The target is a phosphopantetheine attachment site family protein, a relative of the small carrier proteins of fatty acid synthesis. The site combined its N-terminal tail and first helix with the end of a later helix and the adjoining loop.

Target sequence: MTTAINTLELLRKEAAKILNIEAVESNVGLGELGIDSLNVVELIVFCEQLYGSIDPEQLNITQYTTLEQLDAQLHEQQTA

The starting antibody Fv: VH: QITLKESGPTLVKPTQTLTLTCTFSGFSLSTGVIRFSWIRQPPGKALEWLASIYRKDYKNYNPSLKSRLTVTKDTSKNQVVLTMTNMDPVDTATYYCARDSTEDPGYWGQGTLVTVSS VL: DIQMTQSPSSLSTSVGDRVTITCRASQDINYFLAWYQQKPGKAPKLLIYDASKLQSGVASRFSGSGSGTDFTFTISSLQPEDVATYFCQQNLELPLTFGQGTKLEIK

Folding the sequences together gives this model.
Amino acid sequence: MTTAINTLELLRKEAAKILNIEAVESNVGLGELGIDSLNVVELIVFCEQLYGSIDPEQLNITQYTTLEQLDAQLHEQQTA
Amino acid sequence: QITLKESGPTLVKPTQTLTLTCTFSGFSLSTGVIRFSWIRQPPGKALEWLASIYRKDYKNYNPSLKSRLTVTKDTSKNQVVLTMTNMDPVDTATYYCARDSTEDPGYWGQGTLVTVSS
Amino acid sequence: DIQMTQSPSSLSTSVGDRVTITCRASQDINYFLAWYQQKPGKAPKLLIYDASKLQSGVASRFSGSGSGTDFTFTISSLQPEDVATYFCQQNLELPLTFGQGTKLEIK
């Protein structure tokens, strides 16, 4: 269901904002990007602004999770 | 049936504030990311993105116009409102509202021509 | 900002002809490119997304190709109802930006 909304780009920009840097890579693990557990909470709060509601318990997020994988998990949760 | 309709003044004087309302219907807002956008098209020129607002209050503005733009949403009235301050004749354009989502293809209103002139 | 440049700005051809329109991005946008059709007095209609994917309900004579900075939109056999302005839009990053359009007419 891809449309004009590039949800991965929205995640990338917010992650970069949280880390106070210009850009982040979407295929690198969150830990390698420098995203800690507080930053993950900030990302999830942001995702709730976009999706309205999400179920954090159904997300599998580790230091090895990439933004691409998080984006995919969010989409899968919406189609369950 | 999904519809979007822009409403507001068709003639505005320089320095005045333009307020446009997009009224939408026929949508389910149950899942996915939803985004409403304002886009304008000066006569004979390219489309220009102005602002977007998402399900809740997350917003983005075109940086070149950010100081002049405000976008708000009232879901109880099915409305998205654009305010643009200090209008100038170069702002004469057709103004479109559009809606897209992760679940549905993009939909555009028919547009409304706003002429800025003395 | 990413600038989108279309070529040609206008095109006049015959029913049944193959139509080709190009779009160039000022920087690499991978495949994040859409093509729209706009008829006079009407809102734009999405035809192609992600450079090459046909939107649901759009005729198969429309197609798109390319990646990076150079993109092509094709109508395999022009029909009378295809008279319109066509334009590209990048959706890699904000601000969203559009090509200036190609006006397509029938001889």

All structures and verdicts on binding here were computed, and none was checked by experiment. H: and L: mark the antibody's heavy and light chains, each numbered sequentially, and target residues have no prefix. Every step mutated the best design so far, called the template.

The first step paired H:K56I with L:L94D, and the result was predicted to bind more tightly. In CDR-H2, H:Lys56 had lain against Gln49 and Gly52, hydrogen bonding to their backbones. As the pose shifted, isoleucine settled against Phe46, Gln49 and Leu50, a largely hydrophobic patch suited to it. In CDR-L3, H-bond-free L:Leu94 had only grazed Lys13, whereas aspartate formed a salt bridge with it. Either mutation could have driven the gain, and both entered the template.

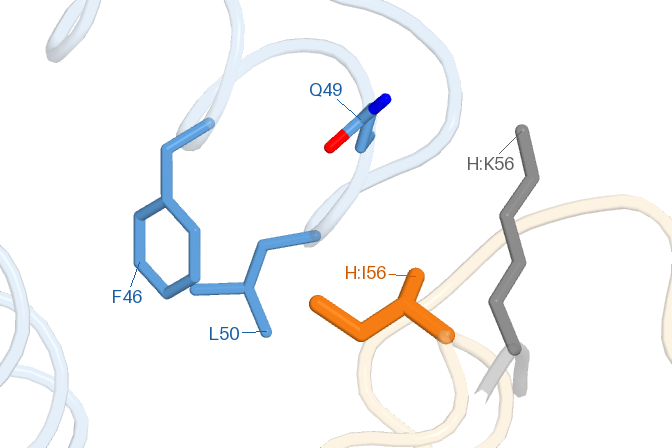
H:K56I beside Phe46, Gln49 and Leu50, with the old side chain gray, the new one orange and target residues blue. In every panel, a dashed line is a polar contact in that particular model; the discussion ignores those that don't recur across predictions.

Step two, L:L92H, was expected to enhance affinity and was kept. Both leucine and histidine bonded to Asn6 through their backbone, while the Lys13 salt bridge and the contact between H:Ile56 and Phe46 disappeared. The contacts did not explain this gain.

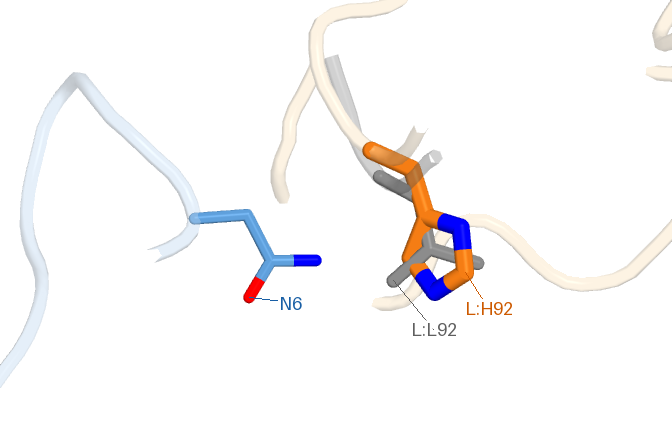
L:L92H next to Asn6.

Combining H:G32W with H:I56E gave a design predicted to bind much more weakly. H:Gly32 had shared a backbone hydrogen bond with Tyr51, but tryptophan merely brushed Gln78 and Thr79. Glutamate traded Leu50 for Gly52 and a backbone bond with Gln49. The pose moved, and H:Arg55 lost its bonds to Gln49 and Leu50. Added bulk, a charge near the hydrophobic patch, or both may have been responsible. The template stayed unchanged.

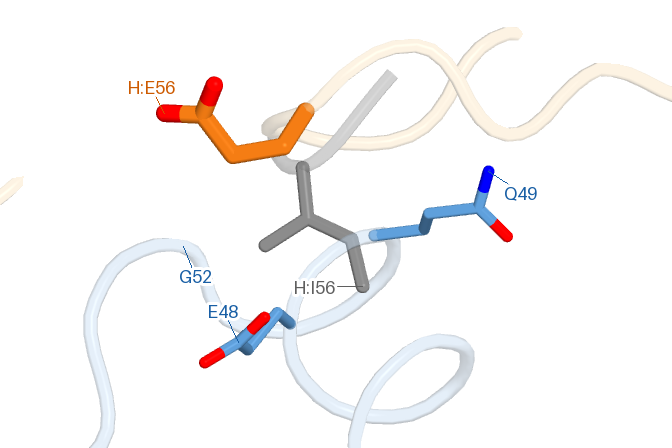
H:I56E with Glu48, Gln49 and Gly52.

Next came L:D50N in CDR-L2, which the model judged more likely to bind. Asparagine kept aspartate's hydrogen bonds to Thr2 and the Thr3 backbone, though it packed less against them. L:Tyr31 gained a bond to the Thr3 backbone, L:Tyr49 met Ala4, and the Lys13 salt bridge returned. A neutral amide may have suited these uncharged tail residues better than a carboxylate. The mutation joined the template.

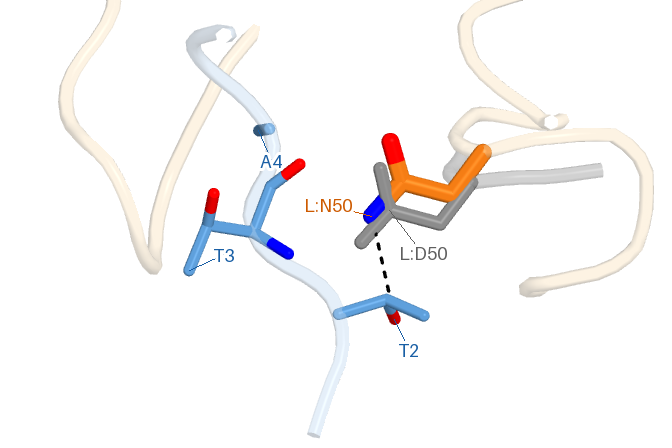
L:D50N alongside Thr2, Thr3 and Ala4.

H:R55N was expected to reduce affinity sharply. Arginine had hydrogen bonded to the backbone of Gln49 and Leu50, at a helix end where exposed carbonyls welcome a positive donor. Asparagine was probably too short for that job, but the model could not place this variant reliably, leaving no new contacts to inspect.

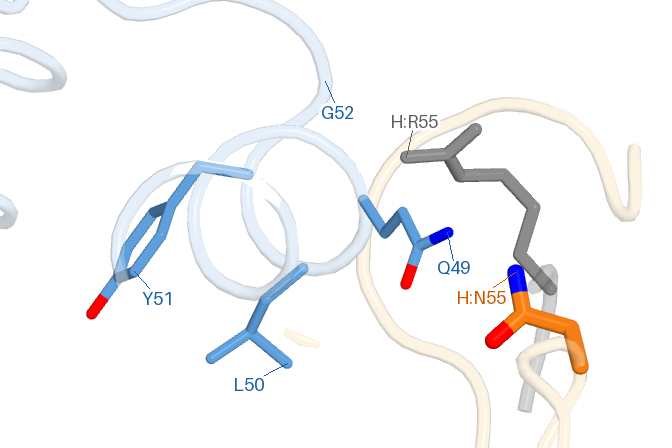
H:R55N and the target stretch from Gln49 to Gly52.

With H:V33S and H:N60L together, the model found binding far less likely. H:Val33 had nestled among Ile5, Thr7, Leu50 and Tyr51, bridging both halves of the site, and H:Asn60 had bonded to Lys13. Serine offers less hydrophobic surface, and leucine's side chain cannot hydrogen bond. No dependable pose emerged, and the two effects could not be separated.

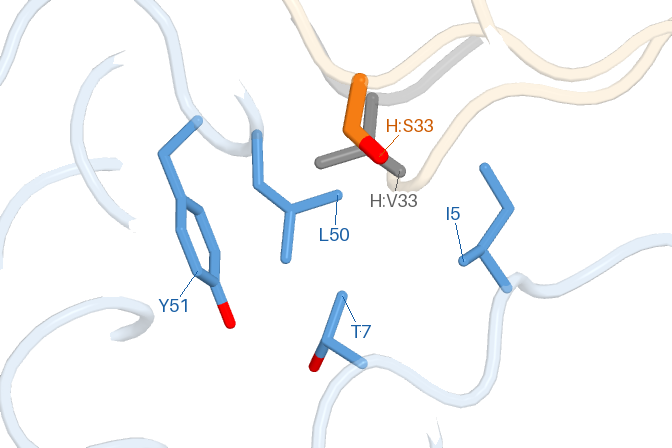
H:V33S with Ile5, Thr7, Leu50 and Tyr51.

In step seven, the L:F32S variant was predicted to bind more weakly. The phenylalanine ring in CDR-L1 had rested on Asn6, whereas little serine hardly reached Asn6 or Thr2. Neighboring L:Tyr31 also let go of Thr2 and Thr3, suggesting that the ring helped hold this loop against the tail.

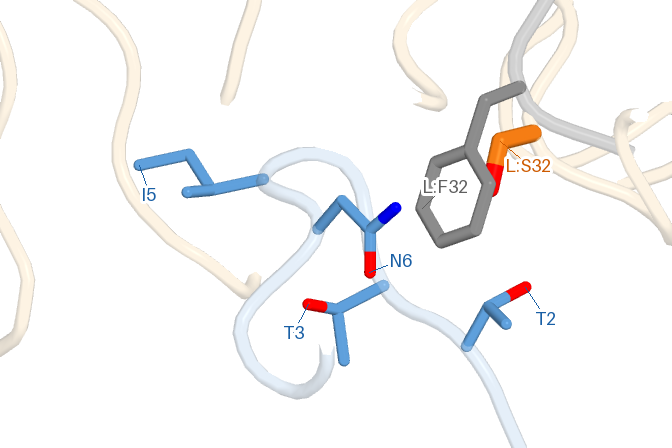
L:F32S near Thr2, Thr3, Ile5 and Asn6.

At the same position, L:F32R was expected to reduce affinity greatly. Arginine preserved the packing on Asn6 and added hydrogen bonds to it and to the Thr3 backbone, while L:Tyr31 lost its own bond to Thr3. The new bonds perhaps failed to repay the cost of partly burying a charge.

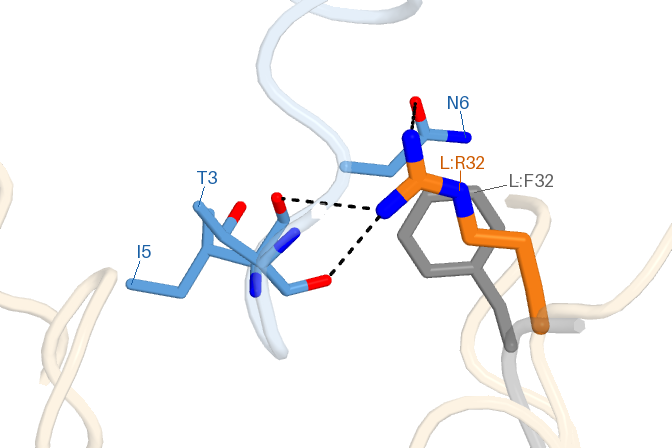
L:F32R beside Thr3, Ile5 and Asn6.

L:F32L left the antibody less likely to bind, by the model. Leucine still leaned on Asn6, yet the bond from L:Tyr31 to Thr3 vanished again. Hydrophobicity alone seemed insufficient, and all three replacements pointed to a preference for the flat aromatic ring.

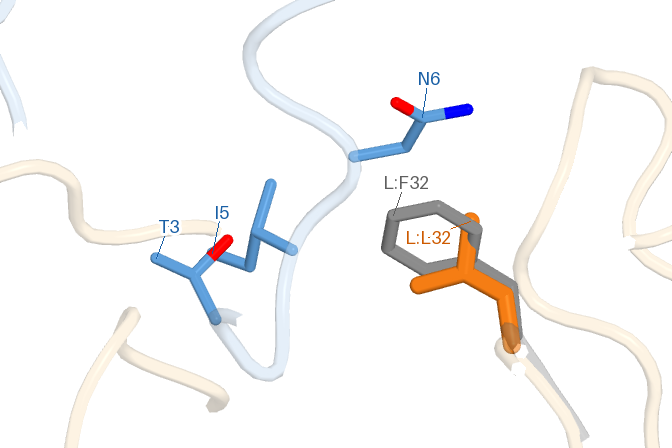
L:F32L with Thr3, Ile5 and Asn6.

Step ten, H:I56H, led to much weaker predicted binding. Histidine stayed on Gln49 but left Leu50 for Tyr51 and Gly52, bonding to the latter's backbone. Meanwhile H:Arg55 lost its bonds to the helix end, and H:Thr31 came off Gly52. Like lysine and glutamate before it, histidine missed Leu50, which suggested that isoleucine's nonpolar contact helped seat the loop.

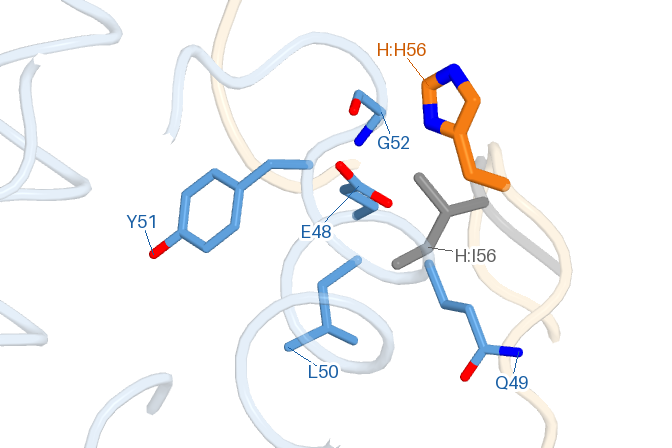
H:I56H and the target segment from Glu48 to Gly52.

The pairing of H:T102A and L:Y49D was expected to reduce affinity. In CDR-H3, alanine retained the backbone bond with Ala4 but exchanged threonine's packing on Thr3 for a backbone hydrogen bond. The framework aspartate touched Ala4 as tyrosine had, while L:Tyr31 lost its bond to Thr3. Reduced packing or renewed negative charge beside the tail could each have contributed.

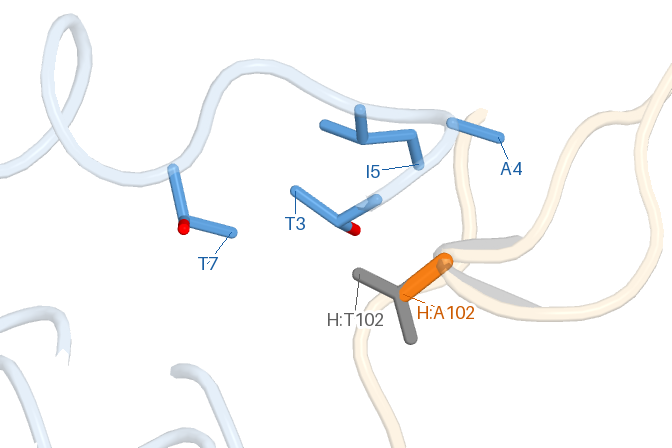
H:T102A near Thr3, Ala4, Ile5 and Thr7.

The H:R55K design was predicted to bind more weakly. Lysine kept the positive charge but lay against Tyr51 and bonded to its backbone, abandoning Gln49 and Leu50. H:Gly32 lost its bond with Tyr51, and H:Ile56 slipped off Leu50. Charge alone apparently could not replace arginine's forked hydrogen bonding group.

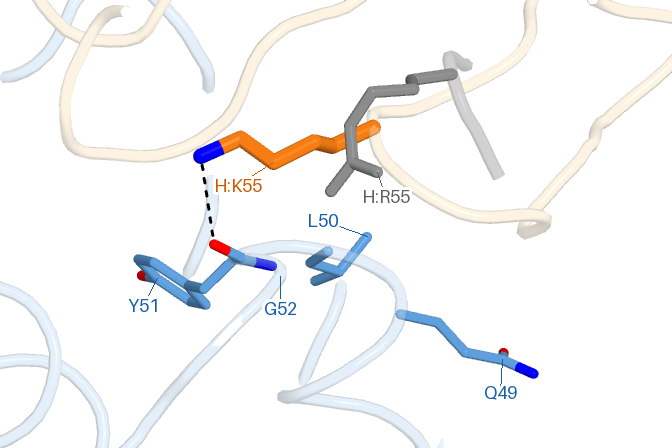
H:R55K beside Gln49, Leu50, Tyr51 and Gly52.

By the model, H:G32L made binding less likely. Leucine gave up glycine's backbone bond with Tyr51 and only skimmed Leu50 and Gln78, while H:Arg55 switched from Gln49 and Leu50 to Tyr51. This echoed the tryptophan variant and suggested that the close backbone approach left little room for a large side chain.

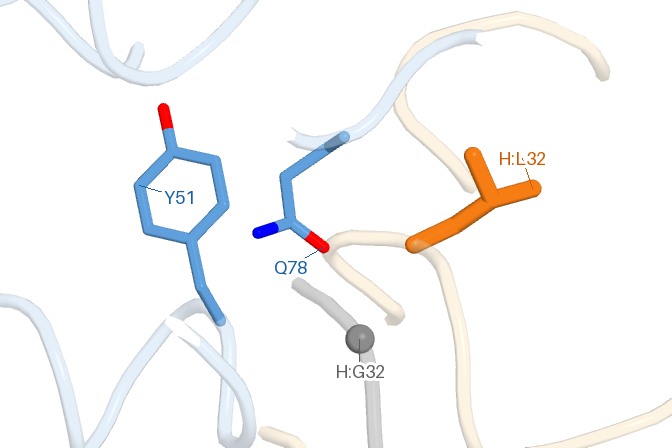
H:G32L with Tyr51 and Gln78.

Step fourteen introduced H:D100G, and expected affinity fell steeply. Aspartate had sat against Ile5, which glycine scarcely contacted, and the Lys13 salt bridge was lost too. Removing the side chain may have left a gap or made CDR-H3 too flexible.

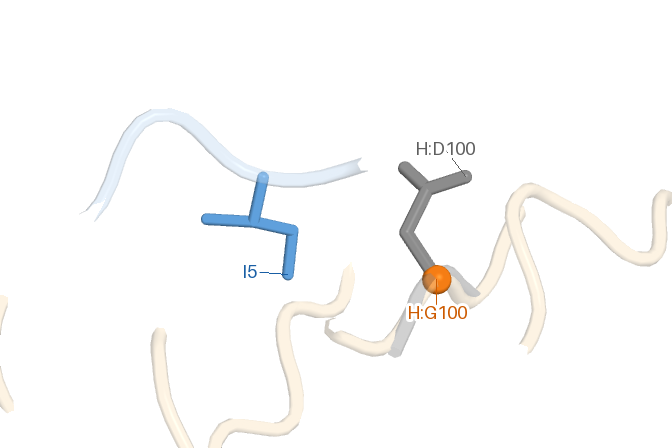
H:D100G next to Ile5.

For L:N91S, the prediction was weaker binding. Serine reproduced asparagine's hydrogen bond to the Ala4 backbone, but the surroundings changed. Although L:Asn50 gained contact with the tail, H:Thr102 lost its bond with Ala4, L:Tyr49 its packing there, and L:Tyr31 its bond to Thr3. The cost probably lay in these indirect changes.

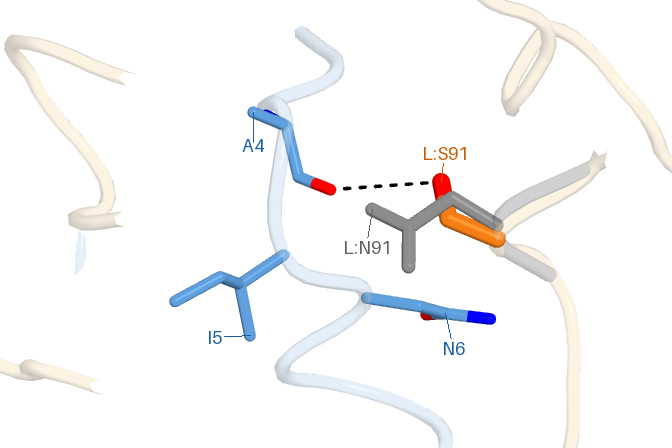
L:N91S alongside Ala4, Ile5 and Asn6.

L:N91P was predicted to bind about as tightly as the template and was not adopted. Proline dropped the hydrogen bond and made only glancing contact with Ala4 and Asn6, but the rest of the interface held. Taken with the serine result, this implied that preserving the neighbors' contacts mattered more than that bond.

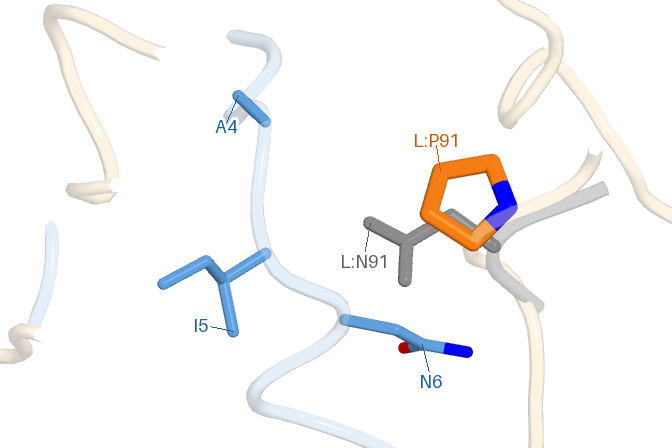
L:N91P alongside Ala4, Ile5 and Asn6.

With H:R55S, the antibody was far less likely to bind, by the model. Serine found no lasting contact to replace arginine's bonds, and CDR-H1 lost contacts with Ile5, Tyr51 and Gly52. New ones with Phe46 and Glu14 evidently did not compensate. Both short, neutral replacements had cost more than lysine, consistent with a need for reach and positive charge.

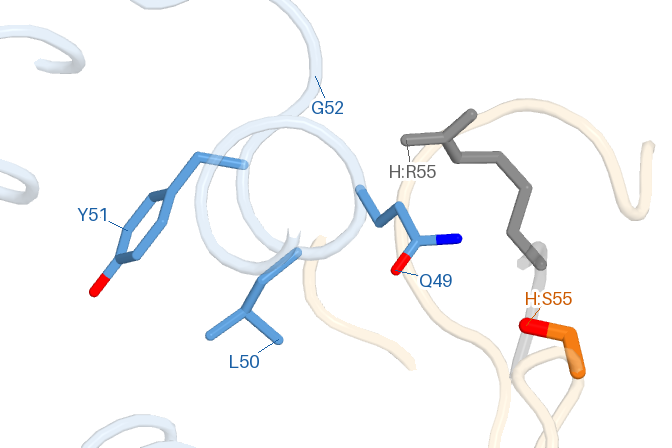
H:R55S with Gln49, Leu50, Tyr51 and Gly52.

Together, H:E103I and H:P105F were expected to reduce affinity. Glutamate had brushed Gln78, and isoleucine found no stable partner, while phenylalanine sat on Ala4 as proline had. Farther away, the bonds from H:Gly32 to Tyr51 and H:Arg55 to Gln49 disappeared. Either mutation might have reshaped CDR-H3 and disturbed the other loops.

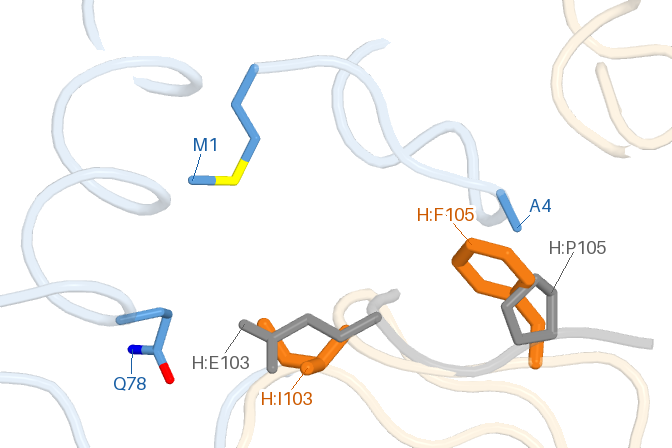
H:E103I and H:P105F with Met1, Ala4 and Gln78.

The best design was therefore the template from step four, carrying H:K56I, L:D50N, L:L92H and L:L94D. It was predicted to bind much more tightly than the starting antibody, with moderate confidence in the modelled interface.

Its sequence: VH: QITLKESGPTLVKPTQTLTLTCTFSGFSLSTGVIRFSWIRQPPGKALEWLASIYRIDYKNYNPSLKSRLTVTKDTSKNQVVLTMTNMDPVDTATYYCARDSTEDPGYWGQGTLVTVSS VL: DIQMTQSPSSLSTSVGDRVTITCRASQDINYFLAWYQQKPGKAPKLLIYNASKLQSGVASRFSGSGSGTDFTFTISSLQPEDVATYFCQQNHEDPLTFGQGTKLEIK

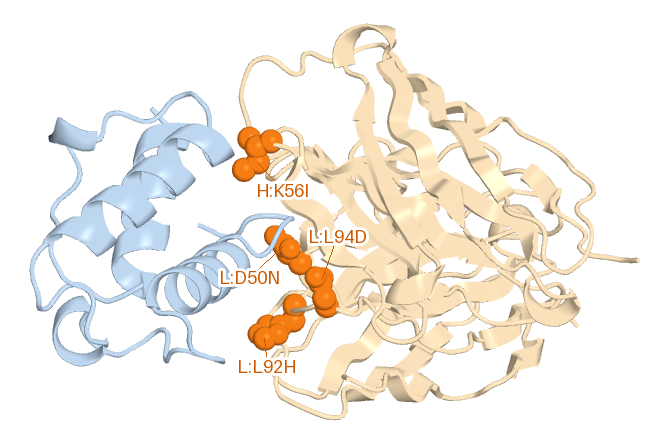
The final complex, with the target pale blue, the antibody pale orange and the mutated side chains as orange spheres.

Overall, the predictions favored a binder that held both the helix end and the N-terminal tail. At the helix end, that meant H:Arg55 reaching the backbone of Gln49 and Leu50, nonpolar H:Ile56 on Leu50, and tiny H:Gly32 beside Tyr51. Hydrophobic H:Val33 linked the two regions, although it was never mutated alone. Along the tail, they favored H:Asp100 against Ile5, aromatic L:Phe32 on Asn6, and neutral, polar L:Asn50 by Thr2 and Thr3. L:His92 helped for unclear reasons, and acidic L:Asp94 was a plausible partner for Lys13. The changes to avoid, by the model, were replacing H:Arg55 or L:Phe32, adding bulk at H:Gly32, making H:Ile56 polar, and stripping the side chain from H:Asp100.